How do you hold on to a protein surface where greasy side chains sit right beside acids and histidines? A binder has to cover the first kind without stranding the second away from water. That is the problem posed by our target, an SH3 domain-containing protein from Streptomyces.

Here is the target: MKFTKRISAVAATTALLAGLGGTVGATSASAAGPCDRPSVTNNSSAYGYFLGDYHLKTAPAAECGNVASVKKGAKFYVWCAVENYYGHVWVYGRLDGTNTKGWESGDNVSYESGSLKHC

And here is our starting binder, a nanobody: EVQLVESGGGLVQPGGSLRLSCAASGFSFILSGMSWVRQAPGKGLEWVATISFLGDRTDYVDSVKGRFTISRDNAKKSLYLQMNSLRAEDTAVYYCAKFDKGRPFGFSRGQGTLVTVSS

Modelled complex:
């Protein structure tokens, strides 16, 4: 349903495909399901640090599979970002000192520097 | 730790203009979509506008389309709402909102800034 749920708007319009999620999905976030993988490219000059102990994910949502464990304070080179199926920002990148790549919620990363682009 | 501080509200005549600002801190601003919501006297919260994390996509409730413009400055960690052609029904407390990933689906907001449109 489009924006008719706008009174619960806080989450619904940002997360719904018919609202902002659907509209911004034209840039890279419109997946058929939450664990469909967007195309990725290393087009950003950005990095950040994990705010806690998390997992890098195979796709841009918490319910998707795990790639690796990460620890608070580990450095993450951000390649690109999307707004996911729910309208939340997820970043794709590489763990410092490794070839390990994966997705992480934007809420879990302290963005430090650089340009950020859509995947 | 998320802090959102709204400003720029005031008393204005119908047909007038105001520009609202929101200063954000305590989270990675560029890694969040942002919204404005409002609460008219004696009513519930109403979603007004949403802007994507890079600012390249926006959406508005029908009643403000063509009159309000949402924008953001990621370098200054600031969100804006330009309000033109103001009407009495736009009278409300306006809040800057960051959607959280929590459950139930929630959001963070500041204390708000009052806009009064009155002859």
């Amino acid at each position: 349903m489009k924006f008719t749920k706008r009174i619960s708007a806080v989450a619904a319009t940002t997360a719904l495909l018919a609202g902002l999620g659907g509209t911004v999905g034209a840039t890279s976030a419109s997946a058929a399901g939450p664990c469909d993988r967007p195309s990725v490219t290393n087009n950003s000059s950005a990095y950040g640090y994990f705010l806690g102990d998390y997992h890098l994910k195979t796709a841009p949502a918490a319910e998707c599979g795990n790639v690796a464990s990460v620890k608070k304070g580990a450095k993450f080179y951000v390649w690109c970002a999307v707004e996911n199926y729910y309208g939340h920002v997820w970043v794709y990148g590489r763990l410092d000192g490794t070839n390990t790549k994966g997705w992480e919620s934007g809420d879990n990363v302290s963005y430090e520097s650089g340009s950020l682009k859509h995947c | 730790e998320v802090q959102l501080v709204e400003s720029g509200g005031g008393l204005v005549q119908p047909g007038g203009s105001l520009r609202l600002s929101c200063a954000a801190s305590g989270f990675s601003f560029i890694l969040s979509g942002m919204s404005w919501v409002r609460q008219a006297p004696g009513k519930g919260l109403e979603w007004v506008a949403t802007i994507s994390f890079l600012g390249d996509r926006t959406d508005y409730v029908d009643s403000v389309k063509g009159r309000f413009t949402i924008s953001r400055d990621n370098a200054k960690k600031s969100l804006y709402l330009q309000m033109n052609s103001l009407r009495a029904e736009d009278t409300a407390v306006y809040y800057c909102a960051k959607f959280d990933k929590g459950r139930p689906f929630g959001f963070s907001r500041g204390q708000g800034t009052l806009v009064t449109v009155s002859s």

Every structure and binding effect here is predicted from modelled interfaces, with nothing measured. Numbering runs sequentially along each chain, without an antibody scheme.

At the start, the binder's CDR1 loop lays I30 and L31 against target Y111 and its neighbours, while binder S28 hydrogen-bonds to the target backbone. In CDR2, F53, L54 and D56 gather around target H118. In CDR3, K98 forms a salt bridge with target D107. We compare each variant with the best design so far, which I call the parent.

We begin with T50L/F105Y, in CDR2 and CDR3, where neither original residue has a steady contact. Against the parent, this variant likely wins on binding. The pose shifts: L50 meets target F3, Y105 meets target L16 and V24, and binder F99 and P104 reach target H88 and Y86, respectively. The added packing may explain the gain, though we cannot divide the credit. Both mutations carry forward.

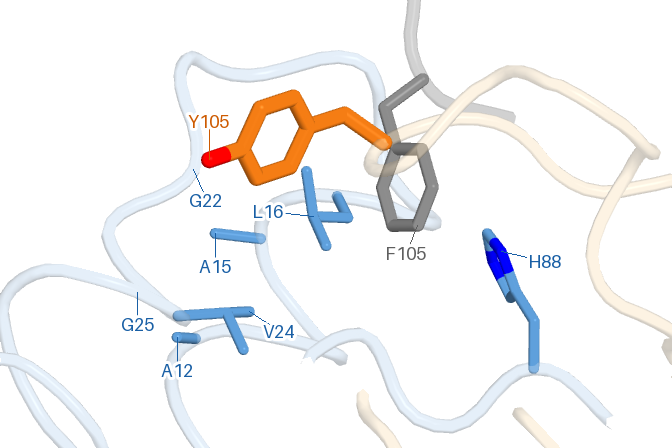
F105Y, with the old side chain in gray, the new one in orange, and target residues including L16 and V24 in blue. Here and below, any dashes link polar atoms that lie close in one sampled model; the text counts only contacts that most of the models share.

Now take L50T/S52M, which changes two CDR2 residues that rest on target F3. Here's the deal: it is predicted to bind worse. T50 now touches target V10 and M52 touches target E83, but CDR3 loses its new packing on target H88 and Y86. The longer methionine may push the binder out of position, although either mutation could be responsible.

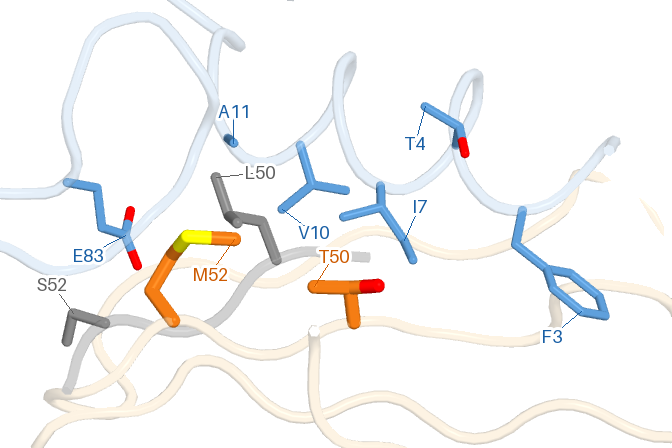
L50T/S52M, with target residues including F3, V10 and E83.

F107E alters a CDR3 residue that lies against target L16. The modelled grip is greatly loosened. The glutamate finds no steady partner, and binder L54 and F99 come away from target L16's distant counterparts in the main site, L116 and H88. A charge is probably a poor substitute for a ring in this nonpolar setting.

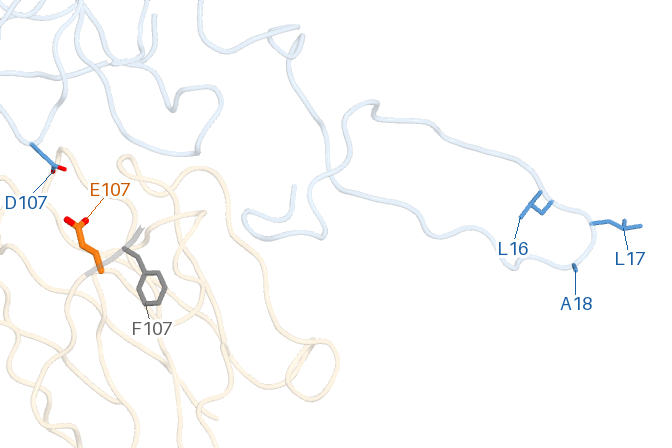
F107E, with target L16, L17, A18 and D107.

Next comes F99P, at a CDR3 residue that leans on target H88. Predicted affinity improves. Proline keeps that contact, and binder L31 gains target V109, though binder K101 gives up a backbone hydrogen bond to target D107. Proline restricts the backbone, so it may hold the loop in a useful shape. P99 joins the parent.

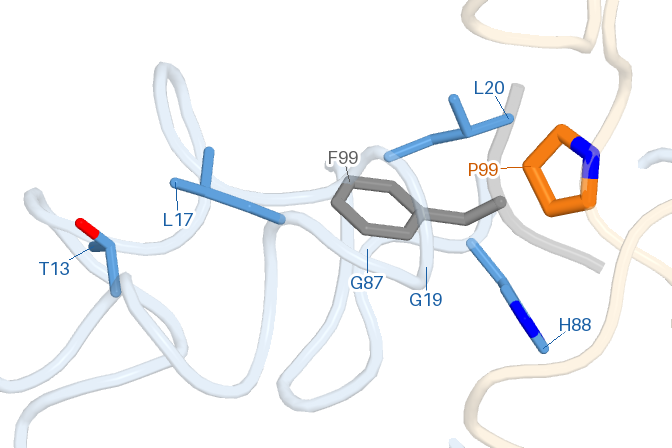
F99P, with target residues including G87 and H88.

Consider L50T/P104R. In this parent, L50 only grazes target G22, while P104 in CDR3 sits against target Y86. The variant likely ties with the parent on binding. T50 brushes target L17, and R104 has no lasting contact. Apparently neither original side chain is essential here, and we keep the parent.

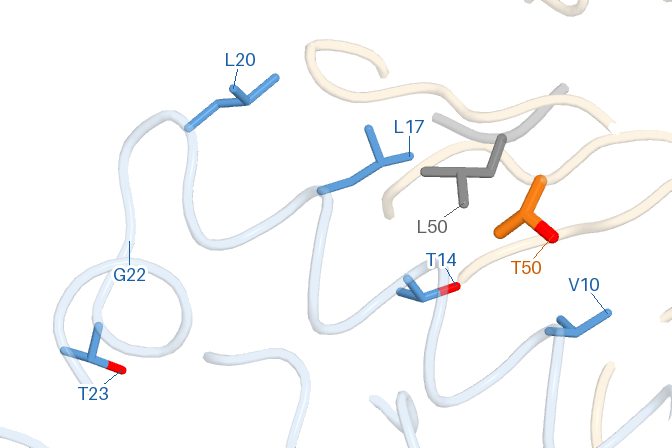
L50T, with target residues including L17 and G22.

What about L54N? This CDR2 leucine lies across target L116, K117 and H118. The story here is weaker predicted binding. Asparagine only skims L116 and H118, and binder I30 and D56 lose packing on those same target residues. The two side chains are similar in size, so the loss of nonpolar surface is the likely cause.

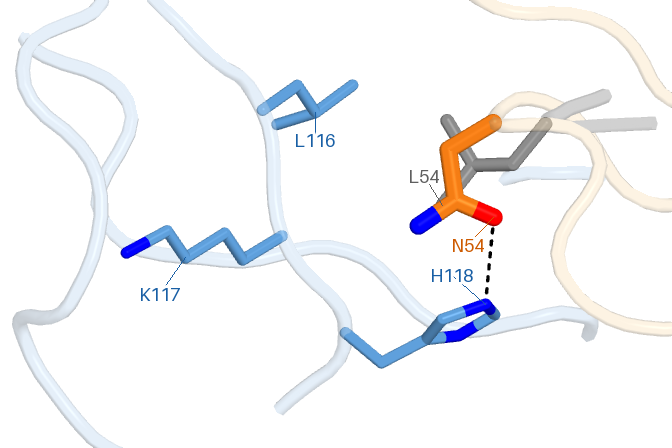
L54N, with target L116, K117 and H118.

Now the binder is altered by P104R alone, replacing the proline on target Y86. Its expected grip stays about as it was. Yet arginine forms a salt bridge with target E63, packs and hydrogen-bonds with target Y86, and makes a backbone hydrogen bond to target H88. Binder K101, meanwhile, loses its hydrogen bond to target N108. Perhaps that loss, plus the cost of ordering and desolvating arginine, cancels the gains. The parent stays.

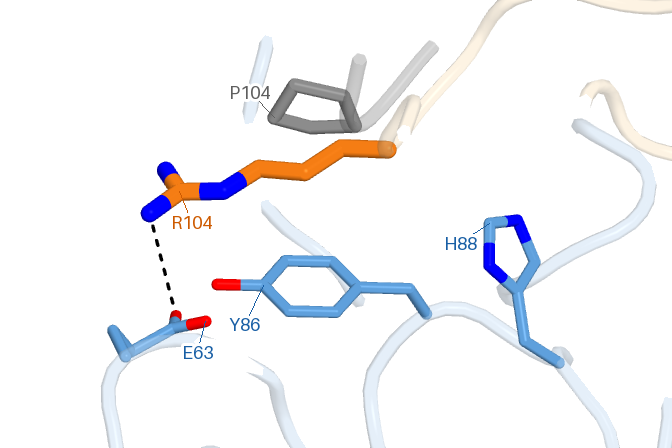
P104R, with target E63, Y86 and H88.

On to P104R/G106D, which replaces the same proline on target Y86 along with a CDR3 glycine that has no steady contact. Computed affinity worsens. Neither new residue settles on the target. Since P104R alone is neutral, suspicion falls on G106D: the loop may need glycine's flexibility, or may tolerate a charge there poorly.

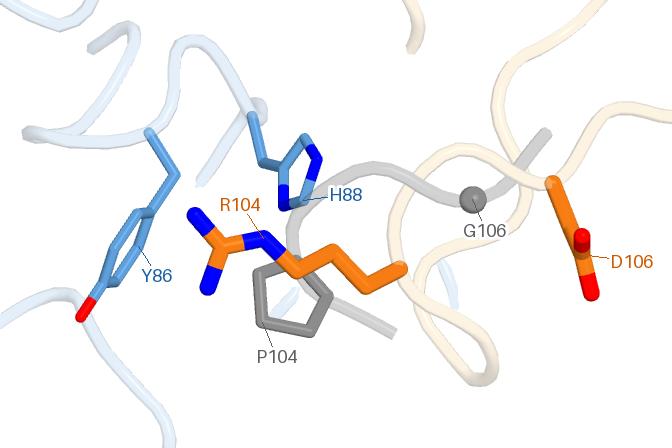
P104R/G106D, with target Y86 and H88.

F107R changes a phenylalanine that, in the current parent, has no stable contact with the target. Against that parent, it likely loses on binding. Arginine finds no partner either, and binder L54 and P99 slip off target L116 and H88. Both charges have now cost something at this position, which suggests that the ring helps support the binder's own shape.

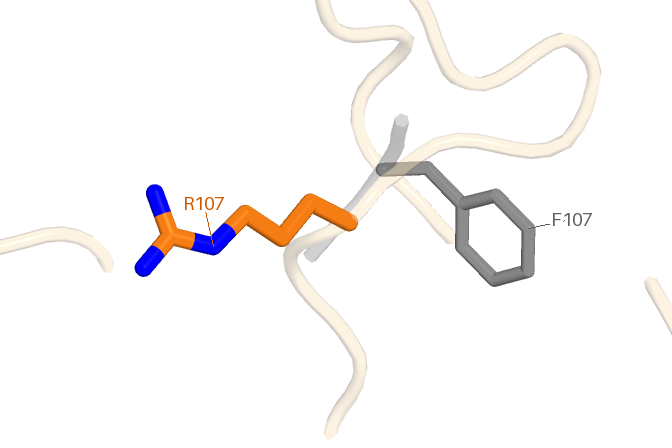
F107R, with the old binder laid onto the new pose and no target residue near enough to draw.

Turn to F53R. This CDR2 ring nestles among target A81, E83, V89, L116 and H118, and the residue also makes a backbone hydrogen bond to E83. Here's how it comes out: far worse predicted binding. No reliable pose emerges, so we have no new contacts to read. You might expect arginine to pair with target E83, but the largely nonpolar surroundings probably need the ring.

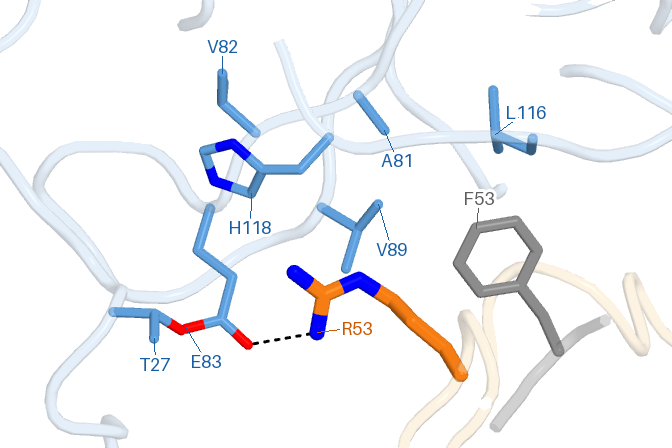
F53R, with target residues including A81, E83, V89, L116 and H118.

With S32L/D56H, we alter a CDR1 serine that just brushes target V89 and an aspartate that packs and hydrogen-bonds with target H118. The predicted grip becomes much looser. Again the binder cannot be placed with confidence. Leucine may crowd the interface, or histidine may spoil the pairing with target H118, and this variant cannot tell us which.

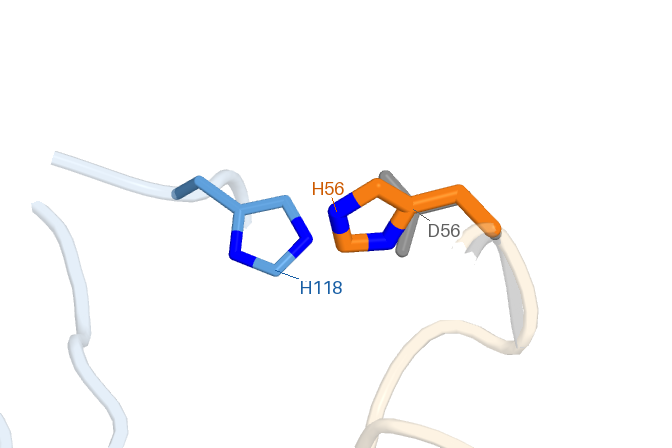
D56H, with target H118 and the variant laid onto the earlier design's pose.

Next is P99F/P104R, replacing the prolines that touch target H88 and Y86. Modelled affinity falls. F99 contacts target I7, G87 and H88, R104 hardly reaches target T4, and binder L31 loses target V109. Because P104R alone ties, the likely cause is losing P99, whose rigidity seems worth more than the wider reach of phenylalanine.

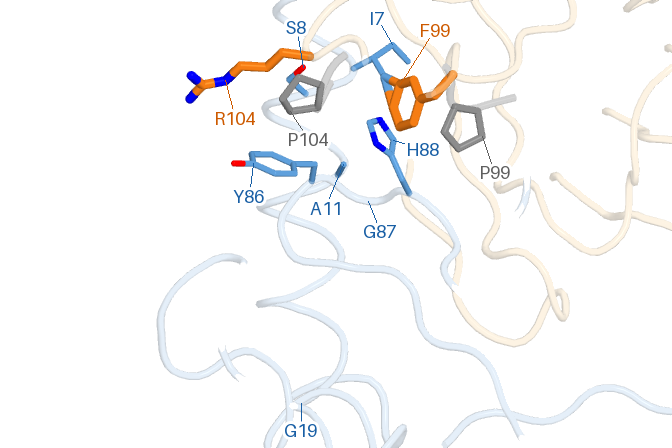
P99F/P104R, with target residues including I7, Y86, G87 and H88.

Over in CDR1, L31F replaces a leucine that contacts target G106, V109 and Y111. Set against the parent, it likely wins on binding. Phenylalanine keeps those partners and adds target V91 and L116, while binder S28 settles against target Y111. The larger, flat side chain appears to fill this hydrophobic patch more completely. F31 carries forward.

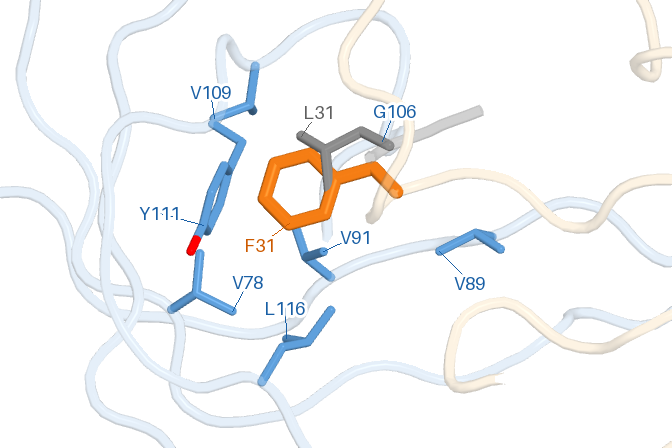
L31F, with target residues including V91, G106, V109, Y111 and L116.

F31M then exchanges that ring, seated on target V91, G106, V109, Y111 and L116, for a flexible chain. The upshot is that it is expected to bind far worse. Methionine keeps all those partners except V109, but the pose shifts and binder S28 loses its hydrogen bonds to the backbone of target V109 and Y111. Being greasy seems insufficient; the ring's shape may keep CDR1 in register.

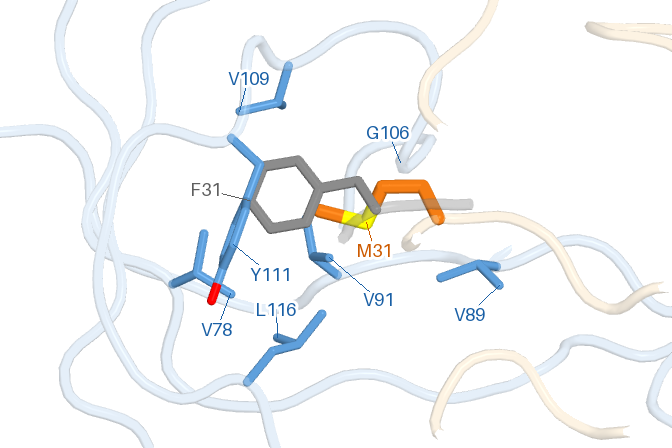
F31M, with target residues including V91, V109, Y111 and L116.

G102D alters a CDR3 glycine with no regular partner on the target. The computed grip is essentially unchanged. Aspartate makes no steady contact either, so it presumably faces water, where a charge costs little. We stay with the parent.

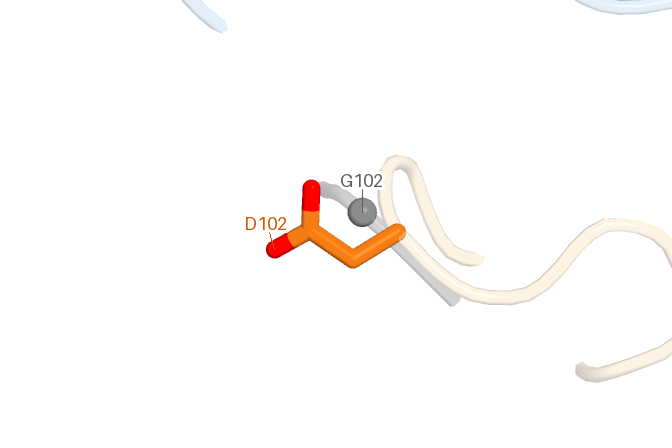
G102D, with no target residue close enough to draw.

Next door is R103K, at an arginine that lightly touches target H88. Predicted affinity is maintained. K103 makes a backbone hydrogen bond to that histidine, with no evident benefit. One long, positive side chain seems about as good as another here, and the parent stands.

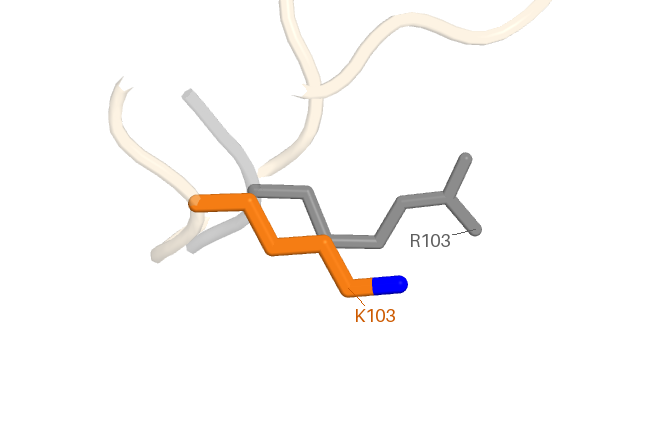
R103K, with no target residue within drawing range.

F107Y adds a hydroxyl to a ring that has no persistent target contact in the parent. On binding, it likely ties. Tyrosine picks up target F3, and binder Y105 reaches target Y86. Set beside glutamate and arginine, this suggests that the position prefers an uncharged aromatic. We keep F107.

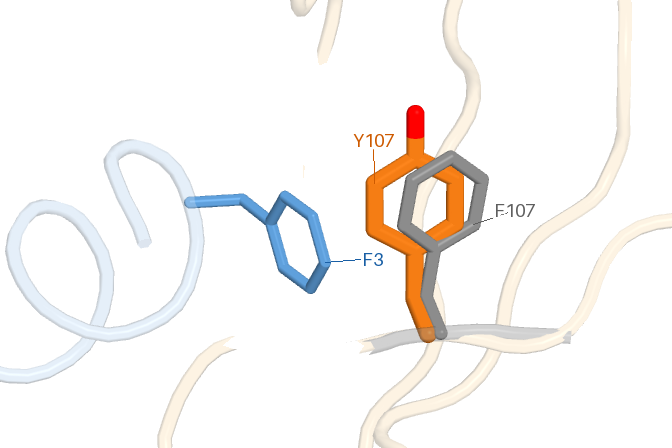
F107Y, with target F3 and the old binder laid onto the new pose.

Take S32M/S52Q, which enlarges two serines that only graze target V89 and E83, respectively. Here's the deal with this one: predicted binding is far worse. There is no trustworthy pose, so contacts cannot explain it. Crowding is plausible, since every variant that enlarges either serine loses, but neither position is ever changed alone.

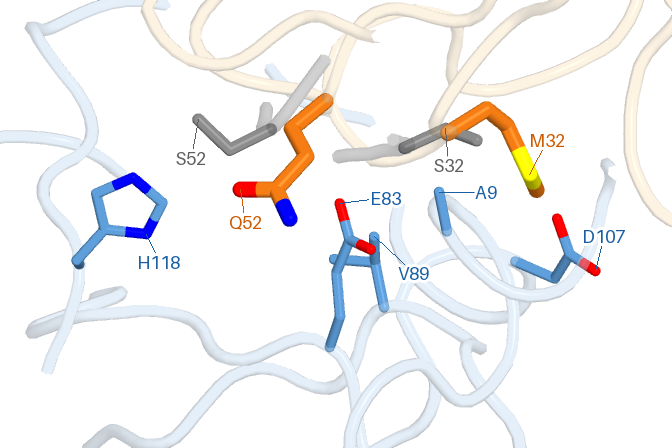
S32M/S52Q, with target residues including E83 and V89.

F31L/Y105F restores two starting residues, replacing the ring that spans target V91, G106, V109, Y111 and L116, and a tyrosine that now has no steady contact. The modelled grip loosens. L31 touches target V89, G106 and Y111, while F105 finds no partner. The earlier single mutation points to position 31 as the likely cause, though 105 may contribute.

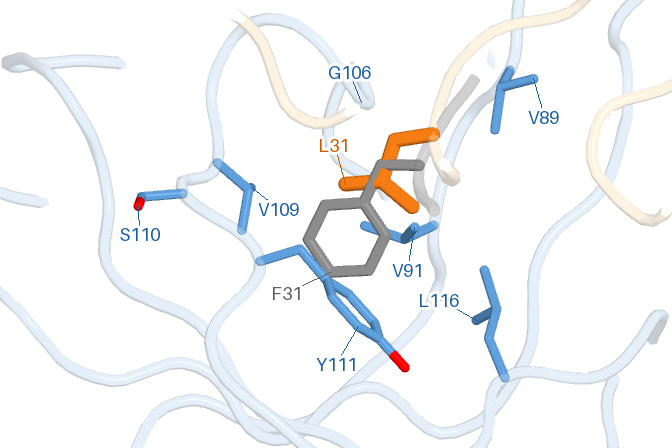
F31L, with target residues including V89, V91, G106, V109 and Y111.

So the best design in this series is L31F/T50L/F99P/F105Y. It is predicted to bind far better than the start, and its interface is modelled with confidence.

Here is its sequence: EVQLVESGGGLVQPGGSLRLSCAASGFSFIFSGMSWVRQAPGKGLEWVALISFLGDRTDYVDSVKGRFTISRDNAKKSLYLQMNSLRAEDTAVYYCAKPDKGRPYGFSRGQGTLVTVSS

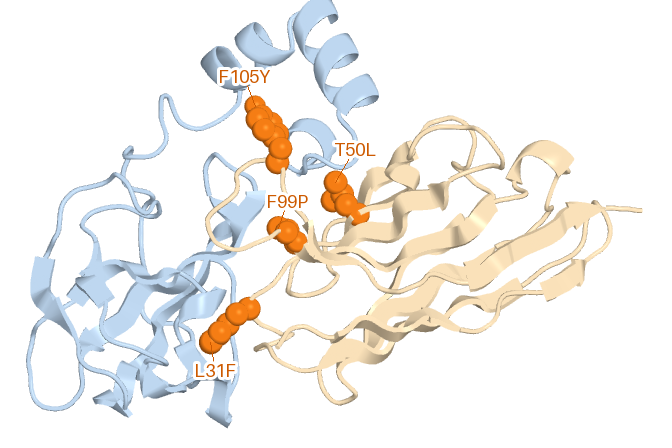
The whole final complex, with the target in pale blue, the binder in pale orange, and side chains that differ from the start as orange spheres.

What, then, does this target want? The predictions favor two aromatic anchors on the binder: F31 on the patch around target V91, V109 and Y111, and F53 among target A81, V89, L116 and H118. They also favor a nonpolar L54 alongside, with binder I30 adding to the packing. Polar contacts frame this core, from binder S28 to the target backbone, D56 to target H118, K98 to target D107 and K101 to target N108, though none is tested by a single mutation.

In CDR3, the predictions favor proline at 99, an aromatic at 107 and probably glycine at 106, while 102, 103 and 104 tolerate the changes tried. Binder L50 and Y105 arrive together and end without steady contacts, so their separate value is uncertain. What you should avoid, on these predictions, is a charge at binder position 53 or 107, a polar residue at 54, a flexible chain in place of the ring at 31 and, more tentatively, extra bulk at 32 and 52.